# Recognition of SecB by a Designed Minibinder

The starting design is a 64-residue minibinder that rests two helices and a strand against the strands and loops of SecB, a bacterial protein-export chaperone.

Target sequence: MADQDQNQANQNNNQEPSFGLQRTYIKDVSLEMPNAPQIFLEQEGPTVEVSINVGGQRLAETIFESTVTATVTTRVEDKVLYLIEATQAGIFEAANIPAEQLDPLLGIVCPTMLYPYLRANVADLINRTSLPPLHLTEVNFQNLYEQRLQQLAEQQGQPARQDSGIVLPPGVTRQ

Starting binder: QLVEEDPEEFSEELEEQILEIMMRHMKRKAKARGIEMSDEEIEAAVKAIRERQKANPKMYKIIQ

Backbone model:
């Protein structure tokens, strides 16, 4: 494994970088069971779909909000059993960090730090359905981040017909 | 905005249910935050989110 990053390389010789989580909170949470109570009479087993989305915004020169949203859609055949959406947010300070290092901090490290809180909140919501408990598994946010970068690079010859998960729509929302 | 989709429509009725739930949720969030959004803006935002969810394979699974 000669290409492994096992060396503990010296870093930050003359820089004063700072990075840290200042607070974390539930920004939004919902649970819908639109076909209750009749859905409880169904005998077929449920199928679960999970989607994770990472977001963020700059609040000040060195202050950012990072978010991780989980969407859990559970169905029985062609009917929704429950749909859960939960967003865990965190306020991070990131100062004196070059732009090339800031993007992976916000796209990998921040969501990795928030995800355990999100997992707990989602498990609690599922418990409120009276249905058997389910737990989200780990997510490799580095792999997710690299996939997004590769998807953006592959769009080099295509017009942007729809939003990617990283590129925000151009707009007037600069304020 | 028209959204172009590959045919994954074995469950078109399910997708309609999901979109309706998502739109209802976004409307509640916008109201709670004091953000004015038209029905058309809500629908467009929800469809964009749903397309992103469908376009990327899930990399994670739920543990029983």
């Amino acid at each position: 494994m000669a290409d492994q990053d096992q060396n503990q390389a010296n870093q930050n010789n003359n820089q004063e970088p700072s990075f840290g989580l200042q607070r974390t909170y539930i920004k939004d949470v919902s649970l819908e069971m639109p076909n209750a109570p009749q859905i409880f009479l169904e005998q077929e087993g449920p199928t679960v779909e999970v989607s994770i989305n990472v977001g963020g915004q700059r609040l000040a020169e060195t202050i950012f909000e990072s978010t991780v949203t989980a969407t859990v859609t559970t169905r029985v055949e062609d009917k929704v059993l429950y749909l859960i959406e939960a967003t865990q947010a965190g306020i991070f300070e990131a100062a004196n960090i070059p732009a090339e290092q800031l993007d992976p901090l916000l796209g990998i490290v921040c969501p990795t730090m928030l995800y355990p809180y999100l997992r707990a909140n989602v498990a609690d919501l599922i418990n409120r359905t009276s249905l058997p408990p389910l737990h989200l598994t780990e997510v490799n946010f580095q792999n997710l981040y690299e996939q997004r970068l590769q998807q953006l690079a592959e769009q080099q010859g295509q017009p942007a017909r729809q939003d990617s998960g990283i590129v925000l729509p151009p707009g007037v929302t600069r304020q | 905005q028209l959204v172009e989709e590959d045919p994954e429509e074995f469950s078109e009725e399910l997708e309609e249910q999901i979109l309706e739930i998502m739109m209802r949720h976004m409307k509640r969030k916008a109201k709670a935050r004091g953000i004015e959004m038209s029905d058309e803006e809500i629908e467009a935002a929800v469809k964009a989110i749903r397309e992103r969810q469908k376009a990327n394979p899930k990399m994670y699974k739920i543990i029983q």

All structures and binding outcomes here are computed predictions, with no experimental measurement behind them.

The binder's first helix sets Ile18 and Ile21 against SecB, while its Arg24, Arg28 and Lys29 form salt bridges with acidic target residues. The second helix contributes Arg50 and Gln53, and the C-terminal strand lies along SecB Val48, Val50 and Leu134. Each mutant is compared with the parent sequence, meaning the best design up to that point.

## The helical faces and SecB Glu49

The first mutation changes binder isoleucine 21 to methionine. The isoleucine, in the first helix, nestles among SecB Glu32, Pro34, Val80 and Leu83. Predicted binding shows a loss relative to the parent sequence. The mutant cannot be placed reliably on the target, but a plausible inference is that this site prefers a compact, branched side chain to a long, flexible one.

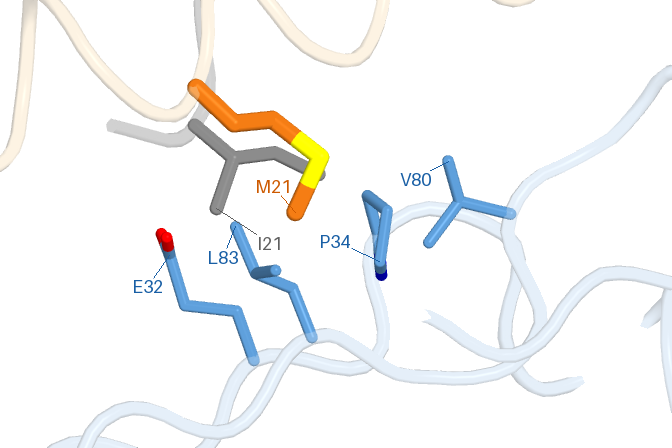
Isoleucine 21 (gray) to methionine (orange), with SecB Glu32, Pro34, Val80 and Leu83 in blue. These views use one predicted model apiece and draw its polar contacts as dashes; a bond that most other predictions lack is treated as absent in the text.

In the second helix, changing arginine 50 to tyrosine replaces the salt-bridge partner of SecB Glu49. The modelled complex is likely looser than with the parent sequence. The binder shifts and the tyrosine finds no lasting contact, probably because a neutral ring cannot reproduce the charge pairing.

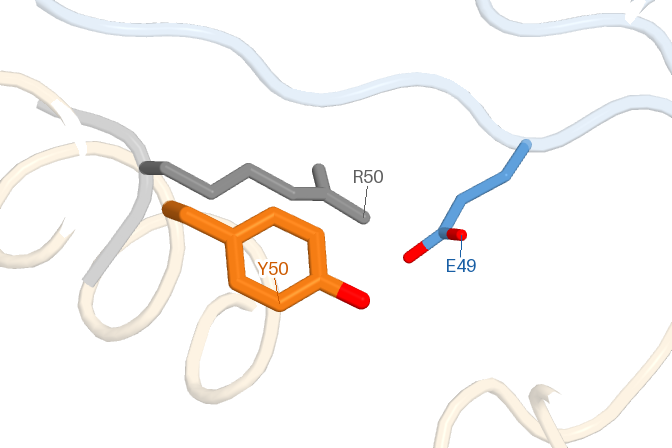
Arginine 50 to tyrosine, with SecB Glu49.

Glutamine 17 to phenylalanine alters a first-helix residue that hydrogen-bonds to SecB Asn35 and to the backbone of Asp78 and Val80. The prediction is far poorer binding. No dependable arrangement of the complex emerges. Phenylalanine lacks the amide's donor and acceptor, so it presumably leaves those target groups without a partner.

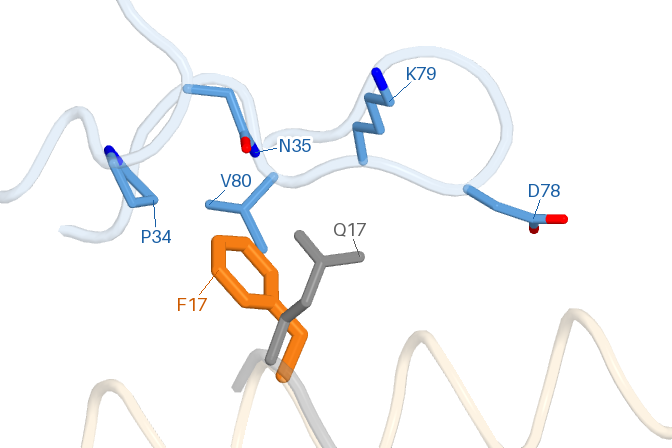
Glutamine 17 to phenylalanine, laid onto the parent's pose, with SecB Pro34, Asn35, Asp78, Lys79 and Val80.

Arginine 50 to lysine puts a different positive group opposite SecB Glu49. Computed binding is down, and the mutant's placement is uncertain. Charge alone appears insufficient: arginine reaches farther, and its flat guanidinium group can engage both oxygens of a carboxylate.

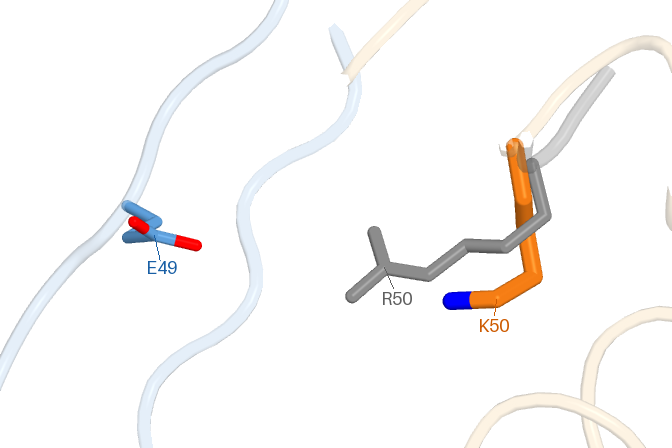
Arginine 50 to lysine, with SecB Glu49.

Isoleucine 18 to leucine moves a branch in the first-helix side chain that leans on SecB Thr73. The expected affinity is compromised. With no trustworthy model of the new contacts, the cause is open, although a difference between isomers points to shape more than hydrophobicity.

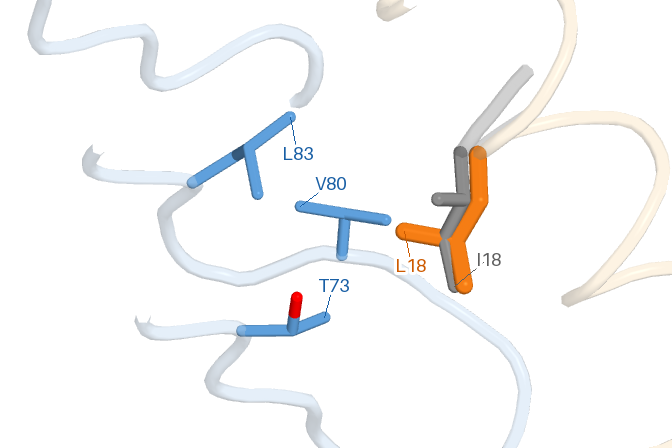
Isoleucine 18 to leucine, with SecB Thr73, Val80 and Leu83.

Arginine 50 to threonine offers SecB Glu49 a small hydroxyl-bearing residue in place of its ionic partner. This mutant is predicted to bind the target worse. Its position is unresolved, but threonine probably lacks both the reach and the charge required. The starting design remains the parent sequence.

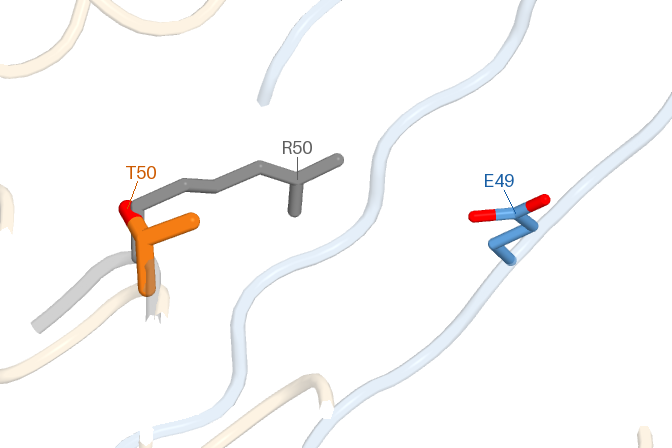
Arginine 50 to threonine, with SecB Glu49.

## Elsewhere on the second helix

Alanine 48 to leucine enlarges a binder residue that has no persistent contact with SecB. Predicted binding shows a gain over the parent sequence, and the mutation is carried forward. Leucine makes no persistent contact either, so the interface does not explain the result. Better packing within the binder is one possibility.

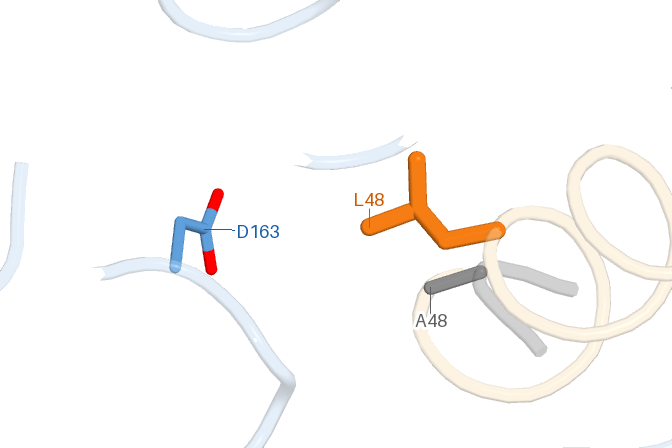
Alanine 48 to leucine, with SecB Asp163.

Glutamate 41 to glutamine removes a charge from another binder position without a regular target partner. The modelled complex is likely no tighter or looser than before, and the mutation is not kept. Glutamine also stays out of the interface, which may explain the indifference, although binder His25 picks up a hydrogen bond to SecB Ser30.

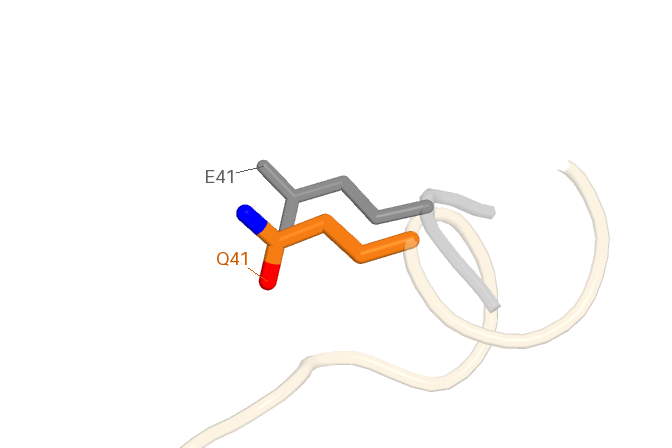
Glutamate 41 to glutamine, with no SecB residue near enough to draw.

## Along the first helix, from SecB Ser30 to Lys79

A double mutant changes histidine 25 to methionine and lysine 58 to arginine. In the parent sequence, the first-helix histidine only grazes SecB Ser30, while the lysine, in the C-terminal strand, shares a backbone hydrogen bond with SecB Val50. The prediction is improved binding, and both mutations are carried forward.

Met25 settles against SecB Ser30, Leu31, Glu32 and Leu83. Arg58 keeps the backbone bond, and binder Leu14 loses touch with SecB Val80. A flexible, nonpolar methionine extending the patch beside binder Ile21 is an attractive explanation, but the separate effects of the mutations are unknown.

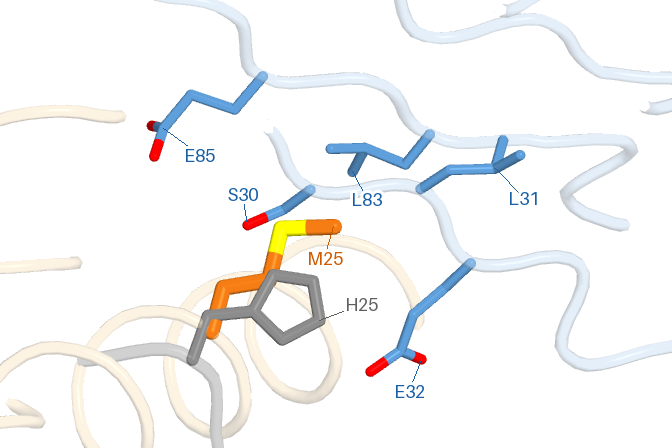
Histidine 25 to methionine, with SecB Ser30, Leu31, Glu32, Leu83 and Glu85.

Leucine 14 to glycine removes a first-helix side chain that lies against SecB Arg75 and Lys79. Computed binding is flat, so leucine stays. The glycine backbone hydrogen-bonds to SecB Asp78, and binder Gln17 and Tyr60 gain packing against SecB Val80 and Thr137, respectively. Hydrogen bonds from Gln17 to the target's Asp78 backbone and from binder Gln53 to target Thr71 disappear. These changes may roughly cancel.

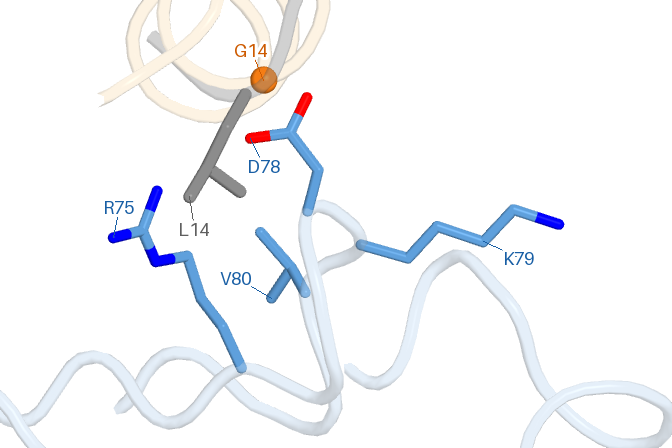
Leucine 14 to glycine, with SecB Arg75, Asp78, Lys79 and Val80.

Isoleucine 21 to valine trims a carbon from the binder residue seated among SecB Glu32, Pro34, Val80 and Leu83. The expected affinity is conserved, and the parent sequence stands. Valine no longer reaches Val80 but retains the other neighbours. Unlike methionine, it shares isoleucine's branch next to the backbone, which may preserve the fit.

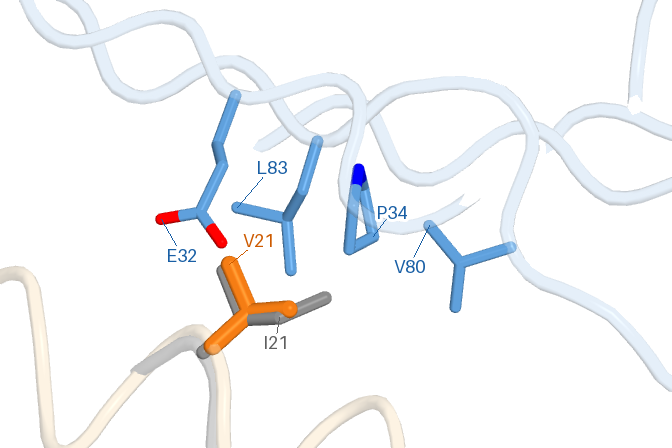
Isoleucine 21 to valine, with SecB Glu32, Pro34, Val80 and Leu83.

## The binder's loops

Serine 11 to tyrosine enlarges a loop residue that hydrogen-bonds to SecB Asp78. This mutant is predicted to bind the target worse. Tyrosine finds no stable partner and the binder moves: its Phe10 leaves SecB Glu49 for Glu77 and Asp78, and its Leu2 lifts off SecB Val48 and Leu134. Tyrosine's hydroxyl probably sits too far from the backbone to substitute for serine's.

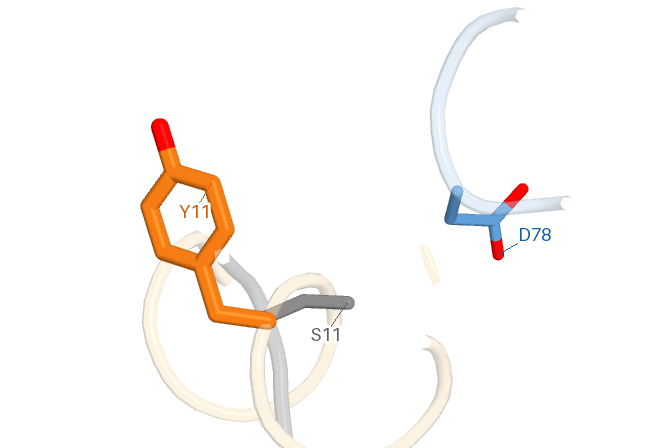
Serine 11 to tyrosine, with SecB Asp78.

Glutamate 5 to isoleucine makes a loop position nonpolar where the parent has no consistent target contact. Predicted binding shows a gain, and the mutation joins the parent sequence. Ile5 merely brushes SecB Thr47, while binder Leu14 regains SecB Val80 and binder Tyr60 closes against SecB Thr137. The benefit may be indirect, arising from better seating or from less negative charge near an acidic target.

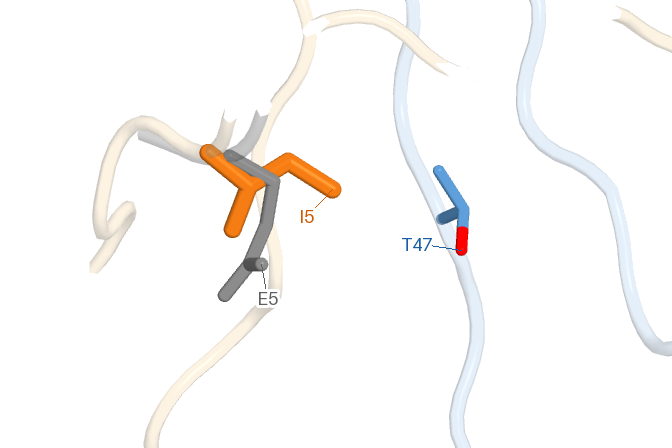
Glutamate 5 to isoleucine, with SecB Thr47.

Glutamate 36 to proline restricts the backbone between the binder's helices, at a residue that does not engage SecB. The modelled complex is likely as tight as the parent's, and glutamate is retained. Proline does not engage the target either, and the loop seems to accommodate it.

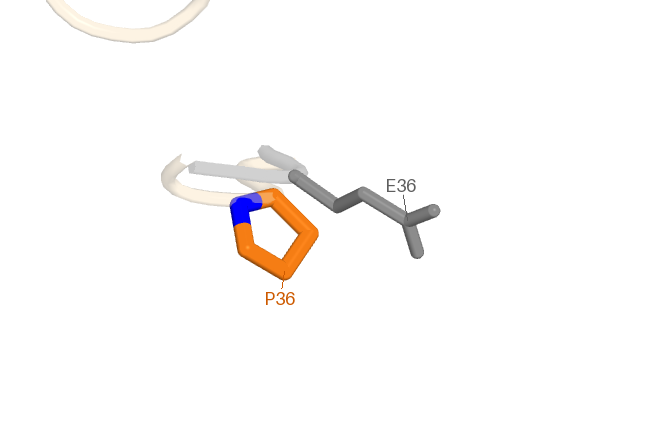
Glutamate 36 to proline, with no SecB residue near enough to draw.

## The C-terminal strand and the helical contacts

Another mutant combines glutamate 13 to glycine with methionine 59 to tyrosine. The first-helix glutamate sits near the like charge of SecB Asp78, and the strand methionine rests on SecB Glu49. The prediction is poorer binding.

Gly13 has no regular partner, while Tyr59 both touches and hydrogen-bonds to Glu49. Binder Ile5 and Phe10 gain packing on SecB Thr47, and Phe10 also meets SecB Val48. However, binder Glu8, Ser11 and Gln17 lose their polar links to SecB Arg75, Asp78 and Asn35, respectively. Glycine may loosen the helix enough to outweigh any relief of repulsion, though either mutation could be responsible.

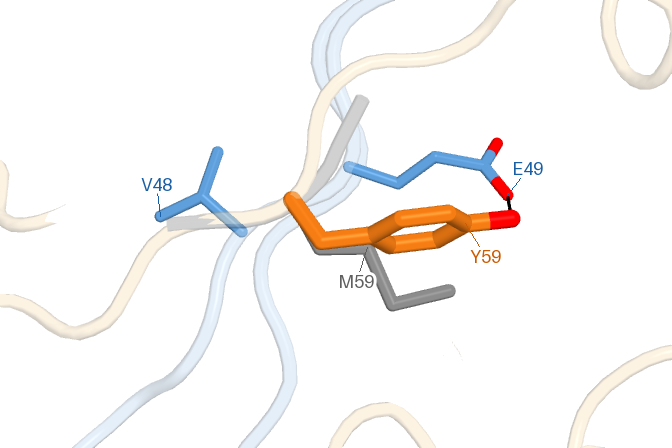
Methionine 59 to tyrosine, with SecB Val48 and Glu49.

Glutamine 17 to alanine is paired with glutamine 53 to lysine. The former glutamine hydrogen-bonds to SecB Asn35 and the backbone of Asp78 and Val80; the latter lies against SecB Ser51 and hydrogen-bonds to Thr71. Computed binding is sharply down, with no well-defined docking. Removing amides from both helices probably dismantles these bonds. The result agrees with the earlier phenylalanine mutant at position 17, but leaves the importance of Gln53 unsettled.

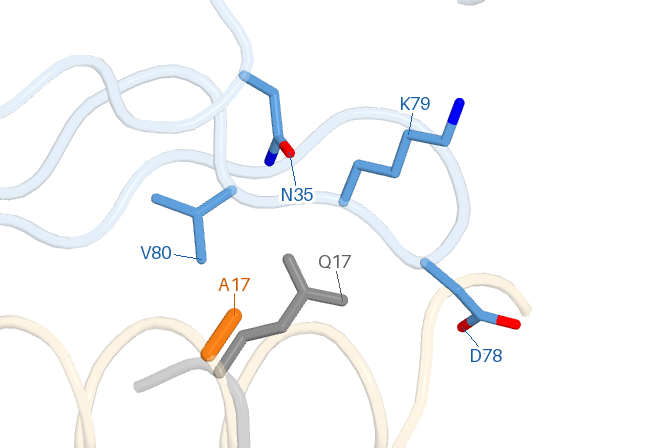
Glutamine 17 to alanine, laid onto the parent's pose, with SecB Asn35, Asp78, Lys79 and Val80.

Tyrosine 60 to aspartate alters a strand residue that pairs with the backbone of SecB Val48, covers Val50 and Thr137, and hydrogen-bonds to that threonine. The expected affinity is severely compromised.

Aspartate scarcely reaches Thr137, and the binder repositions. Its Lys61 and Ile63 form backbone bonds with SecB Thr137 and His135, respectively, with Ile63 also resting on Thr137. Meanwhile binder Leu2 leaves SecB Leu134, and binder Glu8 and Phe10 leave SecB Arg75. A short carboxylate, costly to remove from water, is probably a poor substitute for a ring on this partly nonpolar surface.

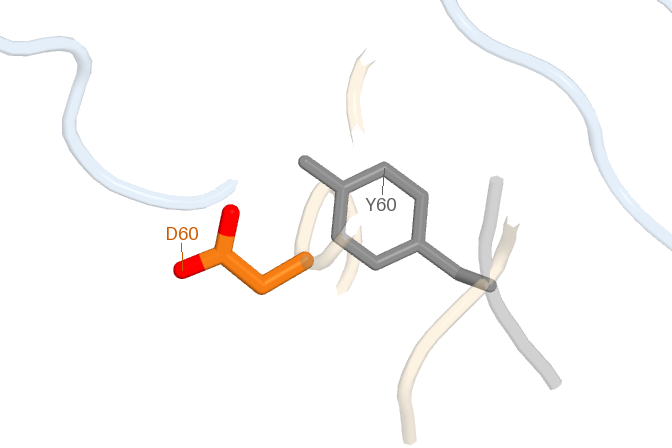
Tyrosine 60 to aspartate, with the parent laid onto the mutant's pose and no SecB residue near enough to draw.

In the first helix, isoleucine 21 to alanine is combined with methionine 25 to histidine. Both parent residues contact SecB Glu32 and Leu83; the isoleucine also meets Pro34 and Val80, and the methionine Ser30 and Leu31. This mutant is predicted to bind the target far worse.

Ala21 only skims Glu32 and Leu83. His25 hydrogen-bonds to SecB Asp28 and Glu85 and lies against Ser30 and Glu85. Binder Arg28 trades its salt bridge with SecB Glu32 for a hydrogen bond to Ser30, and binder Lys29 loses its bridge to SecB Asp28. The new hydrogen bonds apparently cannot repay the lost packing and ion pairs, although neither mutation can be blamed alone.

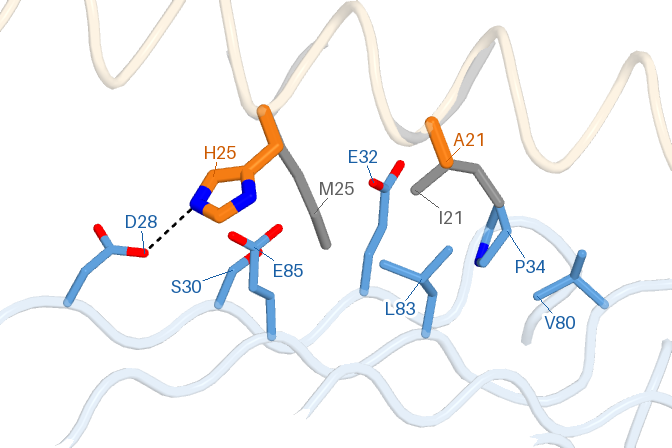
Methionine 25 to histidine and isoleucine 21 to alanine, with SecB Asp28, Ser30, Glu32, Pro34, Val80, Leu83 and Glu85.

## The whole interface

The best design carries alanine 48 to leucine, histidine 25 to methionine, lysine 58 to arginine and glutamate 5 to isoleucine. Its predicted binding is far better than that of the starting design, and its interface is modelled with confidence.

Final binder: QLVEIDPEEFSEELEEQILEIMMRMMKRKAKARGIEMSDEEIEAAVKLIRERQKANPRMYKIIQ

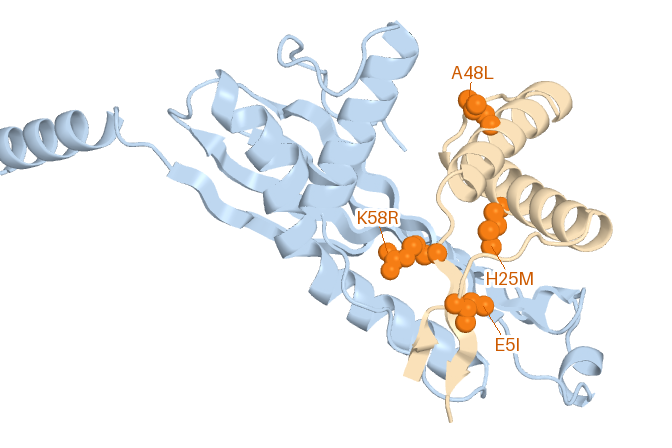
The final complex, with SecB in pale blue, the binder in pale orange and side chains that differ from the start as orange spheres.

The predictions favor a closely fitted nonpolar face on the binder's first helix: isoleucine at 18 against SecB Thr73, and isoleucine or valine at 21 against SecB Pro34 and Leu83. Methionine at 25 extends that face and is favored in combination with arginine at 58. On the strand, they favor tyrosine at 60 over SecB Val50 and Thr137, alongside backbone pairing with the target.

Around this packing, they favor polar groups of particular reach: glutamine at 17 for SecB Asn35 and the nearby backbone, serine at 11 for SecB Asp78, and arginine at 50 for SecB Glu49. Isoleucine at 5 and leucine at 48 improve predicted binding with little or no direct contact, while positions 14, 36 and 41 tolerate the substitutions tried.

The predictions disfavor aromatic rings at binder positions 11, 17 and 50, a short acid at 60, and stripping the packing from 21 and 25 together. Even conservative exchanges need care, since leucine at 18, methionine at 21 and lysine at 50 each preserve the general chemistry yet weaken computed binding.